Q: What chemical problem does this site pose for a binder?

A: It mixes nonpolar side chains with acidic and small polar ones across strands, loops and a short helix, so a binder must cover greasy surface while satisfying the polar groups beside it. The target is the hypervirulence associated protein TUDOR domain-containing protein from Fusarium, possibly just one domain of it. All structures and binding effects here come from evaluating computer-modelled interfaces, not from measurement.

Q: The binder is a nanobody, with residues numbered sequentially along each chain.

Target: MSSDEATNNFVFSNDEDRPHVDRADTIPPFFVGDKVKVLLSDGSTEGPYLVASVIPPDRCTLCHPGNHKKAKDGAVIEMAVLEAA

Starting binder: QVQLQESGGGLVQAGGSLRLSCAASGNTSFIRIMGWYRQAPGKERELVAGILSLGDTSYADSVKGRFTISRDNAKNTVYLQMNSLKPEDTAVYYCAVRKGSETRTGPATDYWGQGTQVTVSS

Co-folded model of the target and the binder:
Amino acid sequence: MSSDEATNNFVFSNDEDRPHVDRADTIPPFFVGDKVKVLLSDGSTEGPYLVASVIPPDRCTLCHPGNHKKAKDGAVIEMAVLEAA
Amino acid sequence: QVQLQESGGGLVQAGGSLRLSCAASGNTSFIRIMGWYRQAPGKERELVAGILSLGDTSYADSVKGRFTISRDNAKNTVYLQMNSLKPEDTAVYYCAVRKGSETRTGPATDYWGQGTQVTVSS
Repeated sequence: MSSDEATNNFVFSNDEDRPHVDRADTIPPFFVGDKVKVLLSDGSTEGPYLVASVIPPDRCTLCHPGNHKKAKDGAVIEMAVLEAA
Repeated sequence: QVQLQESGGGLVQAGGSLRLSCAASGNTSFIRIMGWYRQAPGKERELVAGILSLGDTSYADSVKGRFTISRDNAKNTVYLQMNSLKPEDTAVYYCAVRKGSETRTGPATDYWGQGTQVTVSS
């Protein structure tokens, strides 16, 4: 395991407009067009996908990167199960 | 850093039960998955059960109906209730945690416990 991918100087900015959320909800905000993978409970991932639409505050739909057709029959996906791809 | 402490292993007769616990401490933000893997001598490590932060679970086929994974998010602890134990369940059981990045684009990191021995006598 490596800890060198995290640098506080690059992540921490004067982003005072960013909303503060309860740590129990620790969900990174994804935007339309972000490349993501879906984390499964067995530790495997599915993807990559693109975020196709955002349903505030923490849900989205996904599409396939190549043709932008909806993925997973348009299912609404919790961002808590997504990781950057 | 996340530290993982397993407990609950030991020796049990076939047909018996054990409950494993694994407590996560340290920087426990963004834990996505908690789970259990096992490794028997001469075999590769295999997934036993996993649970997402939102509650979805997976089980190895060999343990379905006998083992139950659960988690207590307030305590950052995952449990494995093992019922109807068989000699083939004998292995070192490892707790594992997958922590998402604190940034939108950063990589996830996996953490592993030191393992706890489960021995099922016939």

Relative to this start, would the binder edits Phe30→Asn and Ile33→Trp in CDR1, with Pro107→Gly in CDR3, be expected to raise or lower binding?

A: Raise it, most likely by a lot. Ile33 meets only target Leu39, whereas Trp33 also covers Ser41, Asp42 and Gly43 and hydrogen-bonds to the Ser41 backbone. Binder Phe30 only grazes the target, and Asn30 and both residues at 107 make no lasting contact. The binder shifts, bringing its Arg32 to the target's Leu82 backbone and its Ala108 against Glu83. The broad indole plausibly helps, but no edit is isolated. All three carry forward as the running best.

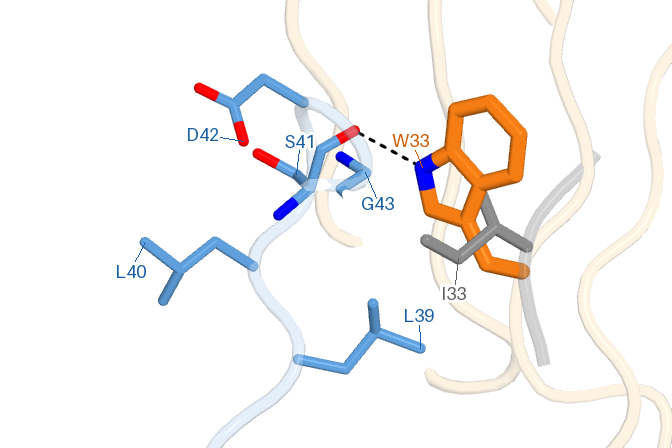
Ile33→Trp beside target Leu39 through Gly43, with the old side chain gray, the new one orange and target residues blue. In every panel, a dashed line is a polar contact in that particular model; some don't hold up in repeat predictions, and the text doesn't count them.

Q: Do Ile51→Met and Ser58→Lys in CDR2 do anything to predicted binding?

A: Yes, they strengthen it, and both join the running best. Position 51 skims target Ser41 either way, and Lys58, like the serine, rests against Ser41 and Asp42. Binder Leu54 gains contact with Ala80, while binder Thr57 loses a hydrogen bond to Ser41. A positive charge may suit acidic Asp42, though no salt bridge appears and the credit cannot be divided.

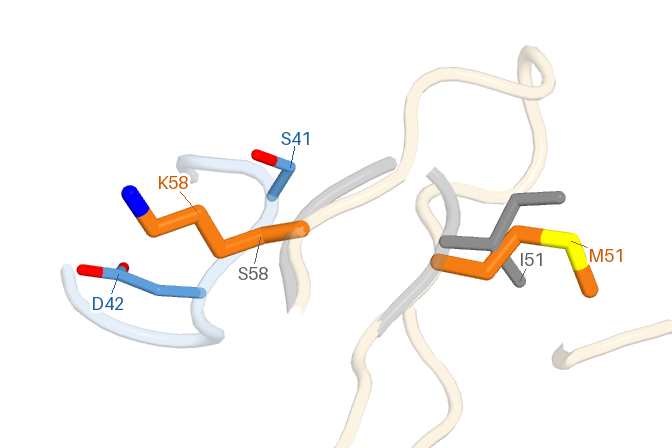
Ser58→Lys and Ile51→Met with target Ser41 and Asp42.

Q: Do Arg32→Trp in CDR1, Leu54→Phe in CDR2 and Arg98→Gln in CDR3 leave predicted affinity intact?

A: No, it drops sharply. In the running best, Arg32 now hydrogen-bonds to the target's Ala80 backbone, Leu54 lies against Glu78 and Ala80, and Arg98 rests on Leu39 and forms a salt bridge with Glu83. The candidate has no reliable placement, so the damage cannot be traced to one edit.

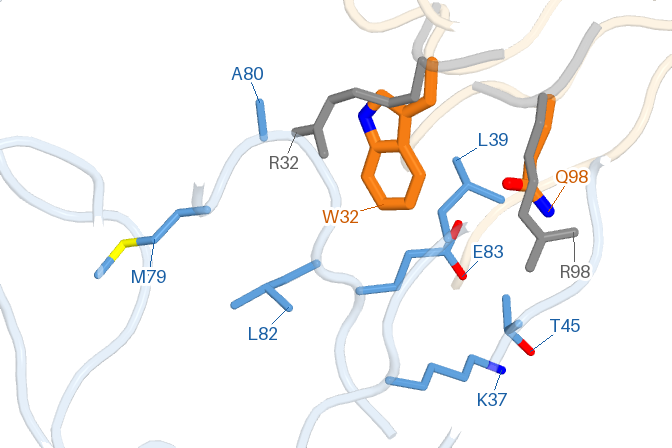
Arg32→Trp and Arg98→Gln, overlaid on the earlier pose, near target Leu39, Ala80 and Glu83.

Q: Would Leu52→Val in CDR2 be expected to raise or lower binding?

A: Lower it, most likely. Leu52 reaches target Leu39, Leu40, Ser41 and Val81. Valine keeps Leu39 and Ser41 but loses the others, and the binder moves. Being nonpolar is apparently not enough without leucine's length and shape.

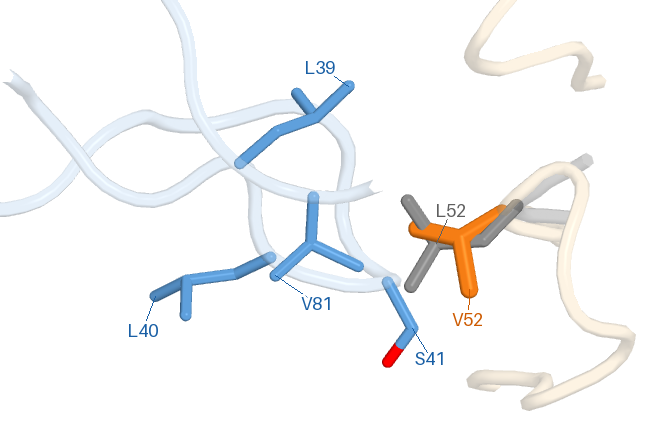
Leu52→Val beside target Leu39, Leu40, Ser41 and Val81.

Q: Do Thr57→Leu in CDR2 and Arg104→Gly in CDR3 affect modelled binding at all?

A: Yes, they weaken it greatly. Position 57 only brushes target Ser41 before and after. Arg104 lies along target Pro29, Phe30 and Phe31 and pairs with Asp34, whereas glycine hardly reaches that loop. The binder shifts and its Arg32 lets go of Ala80. Losing Arg104's packing and charge is the likelier cause, though it is not isolated.

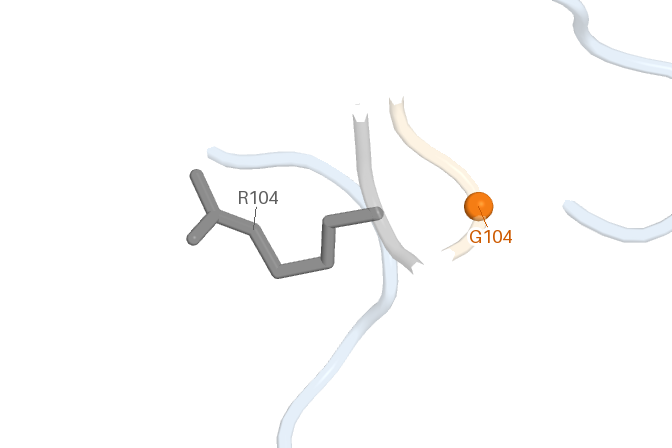
Arg104→Gly, with the old binder overlaid on the new pose and no target residue near enough to draw.

Q: Does predicted affinity survive Arg32→Ala in CDR1 with Leu52→Ile and Leu54→Met in CDR2?

A: No, it falls steeply. Ala32 cannot make arginine's hydrogen bond to the target's Ala80 backbone, Ile52 loses Leu39, and Met54 keeps Glu78 but loses Ala80. In the altered pose, binder Ser101 bonds to the Ala84 backbone, while Arg104 leaves target Phe30. Any of these losses could contribute.

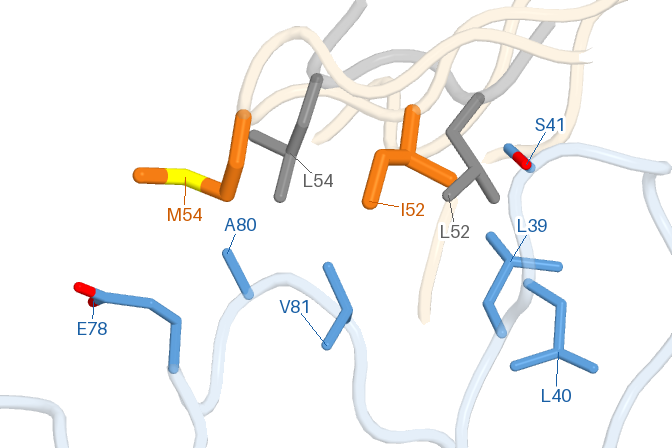
Leu52→Ile and Leu54→Met near target Leu39, Leu40, Glu78 and Ala80.

Q: Which way would Trp33→Tyr in CDR1, Asp56→Glu in CDR2 and Arg98→Lys in CDR3 be expected to move binding?

A: Down, most likely. Tyr33 still covers target Leu39, Asp42 and Gly43 but lacks tryptophan's bond to the Ser41 backbone. Lys98 keeps Leu39 and loses the Glu83 salt bridge. As the binder shifts, the longer Glu56 gains a hydrogen bond to Ser41 and framework Tyr37 one to the Asp42 backbone, evidently without compensating. Conservative edits can preserve ring or charge yet lose the geometry.

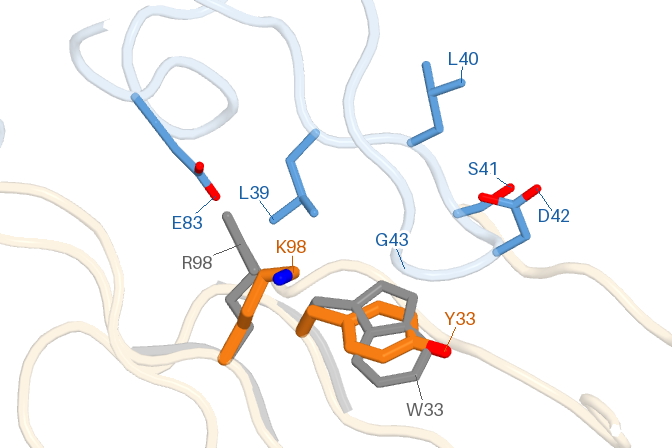
Trp33→Tyr and Arg98→Lys, with the old binder overlaid on the new pose, near target Leu39, Ser41 and Glu83.

Q: Do Gly50→Arg, Leu52→Val and Leu54→Phe, all in CDR2, change predicted binding?

A: Yes, they weaken it severely, and no dependable pose emerges. Gly50 sits at the fringe of target Ser41, while the leucines cover the Leu39 strand and the Ala80 region. Val52 is already unfavorable alone, and the bulkier arginine and phenylalanine may add crowding.

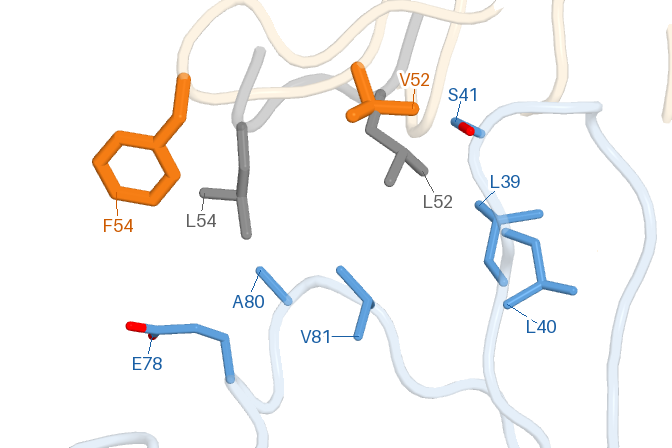
Leu54→Phe and Leu52→Val, overlaid on the earlier pose, near target Leu39, Glu78, Ala80 and Val81.

Q: Does Arg32→Tyr in CDR1 leave modelled affinity intact?

A: No, it drops heavily. Arginine donates a hydrogen bond to the target's Ala80 backbone, and with tyrosine the binder finds no convincing placement. Since the candidates with tryptophan or alanine here also fare badly, a long, flexible donor seems to suit this spot.

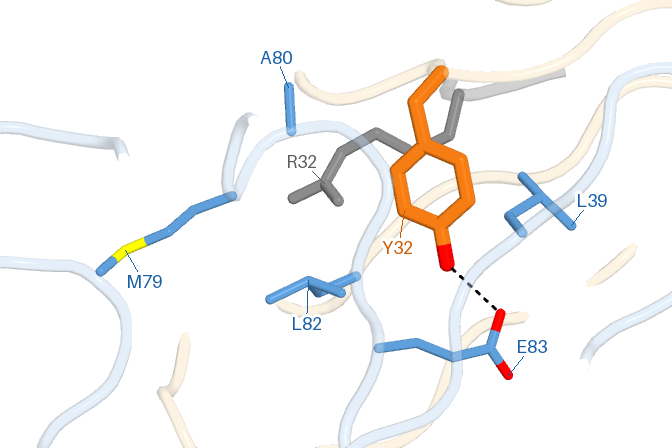
Arg32→Tyr near target Met79, Ala80, Leu82 and Glu83.

Q: Would Leu54→Tyr in CDR2 with Arg98→His in CDR3 be expected to raise or lower binding?

A: Lower it, most likely. The binder repositions, and Tyr54 keeps target Ala80 but trades Glu78 for Val81. His98 still touches Leu39 and Glu83, with a hydrogen bond replacing the salt bridge. A mostly neutral histidine may be a poorer partner for the carboxylate, though the tyrosine could share responsibility.

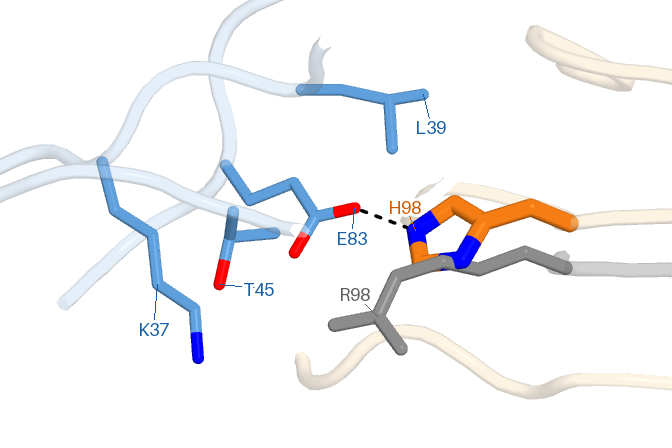
Arg98→His among target Lys37, Leu39, Thr45 and Glu83.

Q: Does Arg98→Asn in CDR3, by itself, do anything to predicted binding?

A: Yes, it weakens it. The short asparagine loses target Glu83 and scarcely reaches Leu39. Binder Arg32 takes over both contacts but abandons Ala80, while Trp33 slips off Leu39 and Leu54 off Ala80. Arginine's reach and charge pairing appear to outweigh any repulsion from nearby target Lys37.

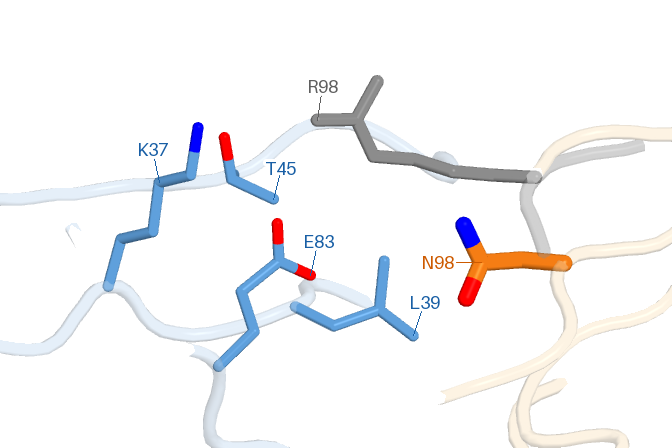
Arg98→Asn among target Lys37, Leu39, Thr45 and Glu83.

Q: Is predicted affinity preserved with Lys58→Tyr in CDR2 plus Arg98→Lys and Arg104→Trp in CDR3?

A: No, it declines sharply. Tyr58 retains target Ser41 and Asp42, but in the shifted pose Lys98 leaves Leu39 and Glu83 for Gly43, and Trp104 keeps only Pro29. Both arginine salt bridges disappear, which probably matters more than the new contacts from binder Leu54 to Val81 and Thr57 to Ser41.

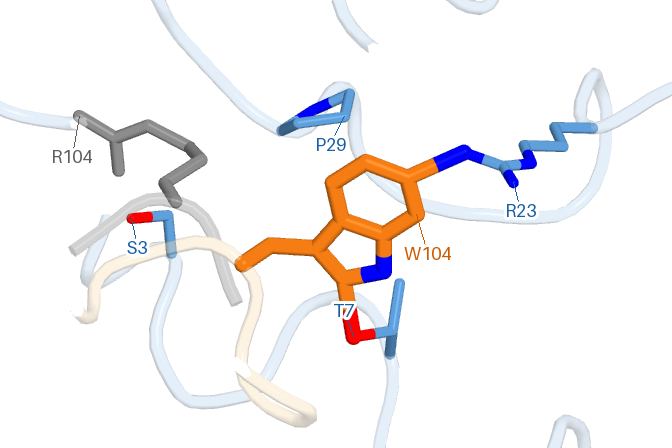
Arg104→Trp, with the old binder overlaid on the new pose, near target Ser3, Thr7, Arg23 and Pro29.

Q: Would Leu52→Glu in CDR2 be expected to raise or lower binding?

A: Lower it, most likely by a wide margin. Leucine nestles among target Leu39, Leu40, Ser41 and Val81, and the glutamate candidate has no trustworthy pose. Burying a carboxylate in this largely nonpolar patch would presumably cost it water without offering a countercharge.

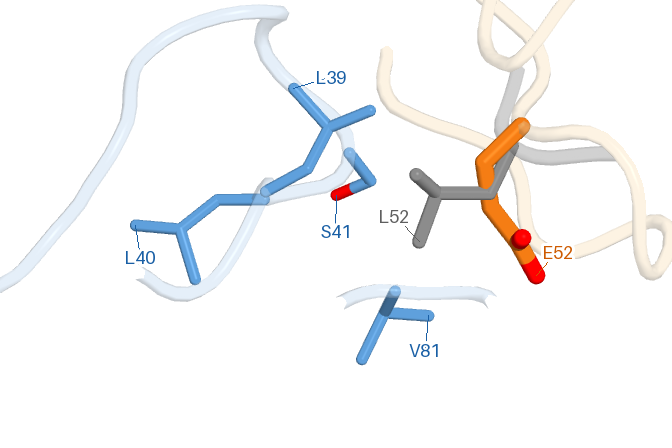
Leu52→Glu, overlaid on the earlier pose, beside target Leu39, Leu40, Ser41 and Val81.

Q: Does Gly100→Arg in CDR3 make any difference to predicted binding?

A: Yes, it strengthens it, and this candidate becomes the running best. Glycine makes no lasting contact, whereas arginine rests against target Phe30 and hydrogen-bonds to the backbones of Met79 and Leu82. The binder shifts and its Arg32 releases Ala80. The new side chain seems to more than repay that loss by combining packing with donors for backbone carbonyls.

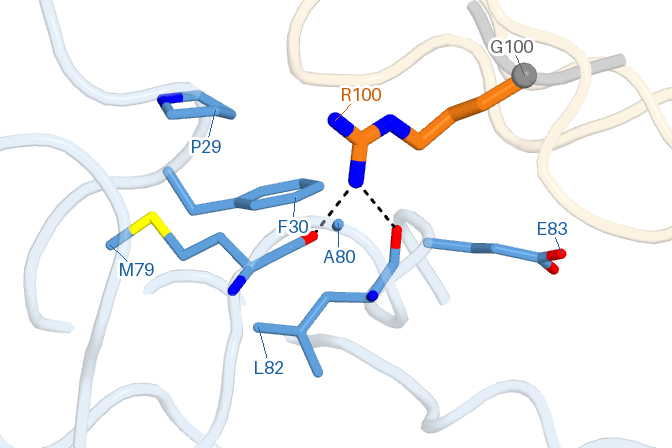
Gly100→Arg beside target Phe30, Met79 and Leu82.

Q: Do Trp33→Ser in CDR1 and Met51→Ser in CDR2 leave modelled affinity intact?

A: No, it drops greatly, with no reliable placement. Trp33 spreads over target Leu39 and Ser41 through Gly43, an area serine is too small to cover. Met51 only skims Ser41, so the tryptophan is the likelier loss, although methionine might support the binder's own structure.

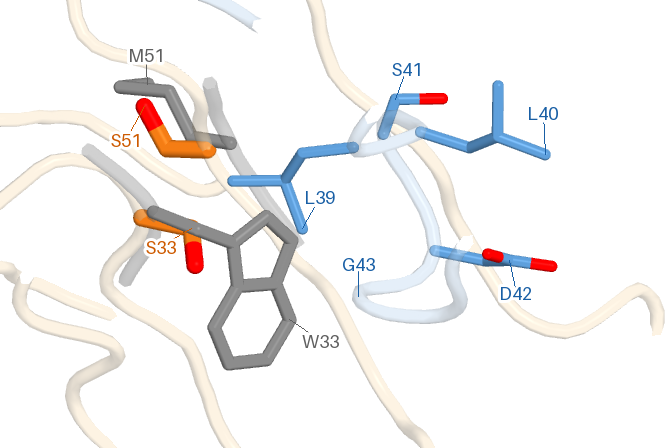
Trp33→Ser and Met51→Ser, overlaid on the earlier pose, near target Leu39 through Gly43.

Q: Would Leu52→Pro and Leu54→Ile in CDR2, with Arg98→Asn in CDR3, be expected to raise or lower binding?

A: Lower it, most likely by a lot, and no credible pose results. The edits alter the residues that meet target Leu39 through Ser41, Glu78, Ala80 and Glu83. Asn98 is unfavorable alone in the earlier candidate, and proline may also distort CDR2, but their shares are unknown.

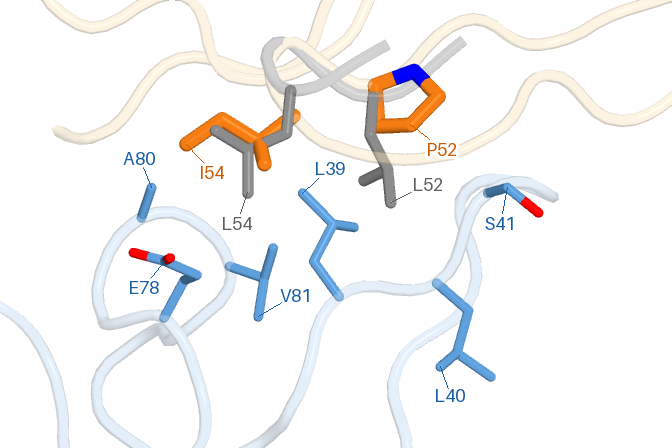
Leu54→Ile and Leu52→Pro, overlaid on the earlier pose, near target Leu39, Ser41, Glu78 and Ala80.

Q: Which design is best overall?

A: The one carrying Phe30→Asn, Ile33→Trp, Ile51→Met, Ser58→Lys, Gly100→Arg and Pro107→Gly. It is predicted to bind far better than the start, with a confidently modelled interface.

Final binder: QVQLQESGGGLVQAGGSLRLSCAASGNTSNIRWMGWYRQAPGKERELVAGMLSLGDTKYADSVKGRFTISRDNAKNTVYLQMNSLKPEDTAVYYCAVRKRSETRTGGATDYWGQGTQVTVSS

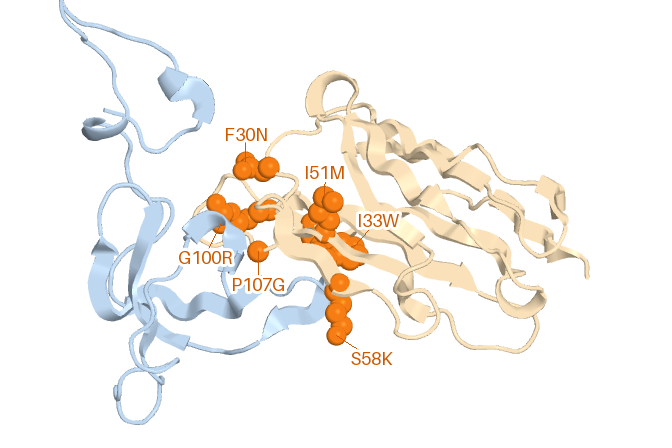
The whole final complex, with the target pale blue, the binder pale orange and side chains that differ from the start as orange spheres.

Q: What does this target want from a binder?

A: The predictions favor broad packing around target Leu39 through Gly43, from tryptophan at binder position 33, which also bonds to the backbone, and leucine at 52. Leu54 covers target Glu78 and Ala80, and Lys58 and framework Leu47 meet Asp42, though none is tested alone.

From CDR3 they favor arginines that combine packing with polar bonds: Arg98 for target Leu39 and Glu83, Arg100 for Phe30 and the Met79 and Leu82 backbones, and Arg104 for Pro29 through Phe31 and Asp34. Binder Arg32 also seems worth keeping, although its replacements all precede Arg100 and it has no steady final contact.

They disfavor shortening or charging position 52, putting an aromatic ring at 32 and shortening 98. Candidates that shrink Trp33, replace Arg104 or substitute lysine at 98 also fare worse, though always alongside other edits.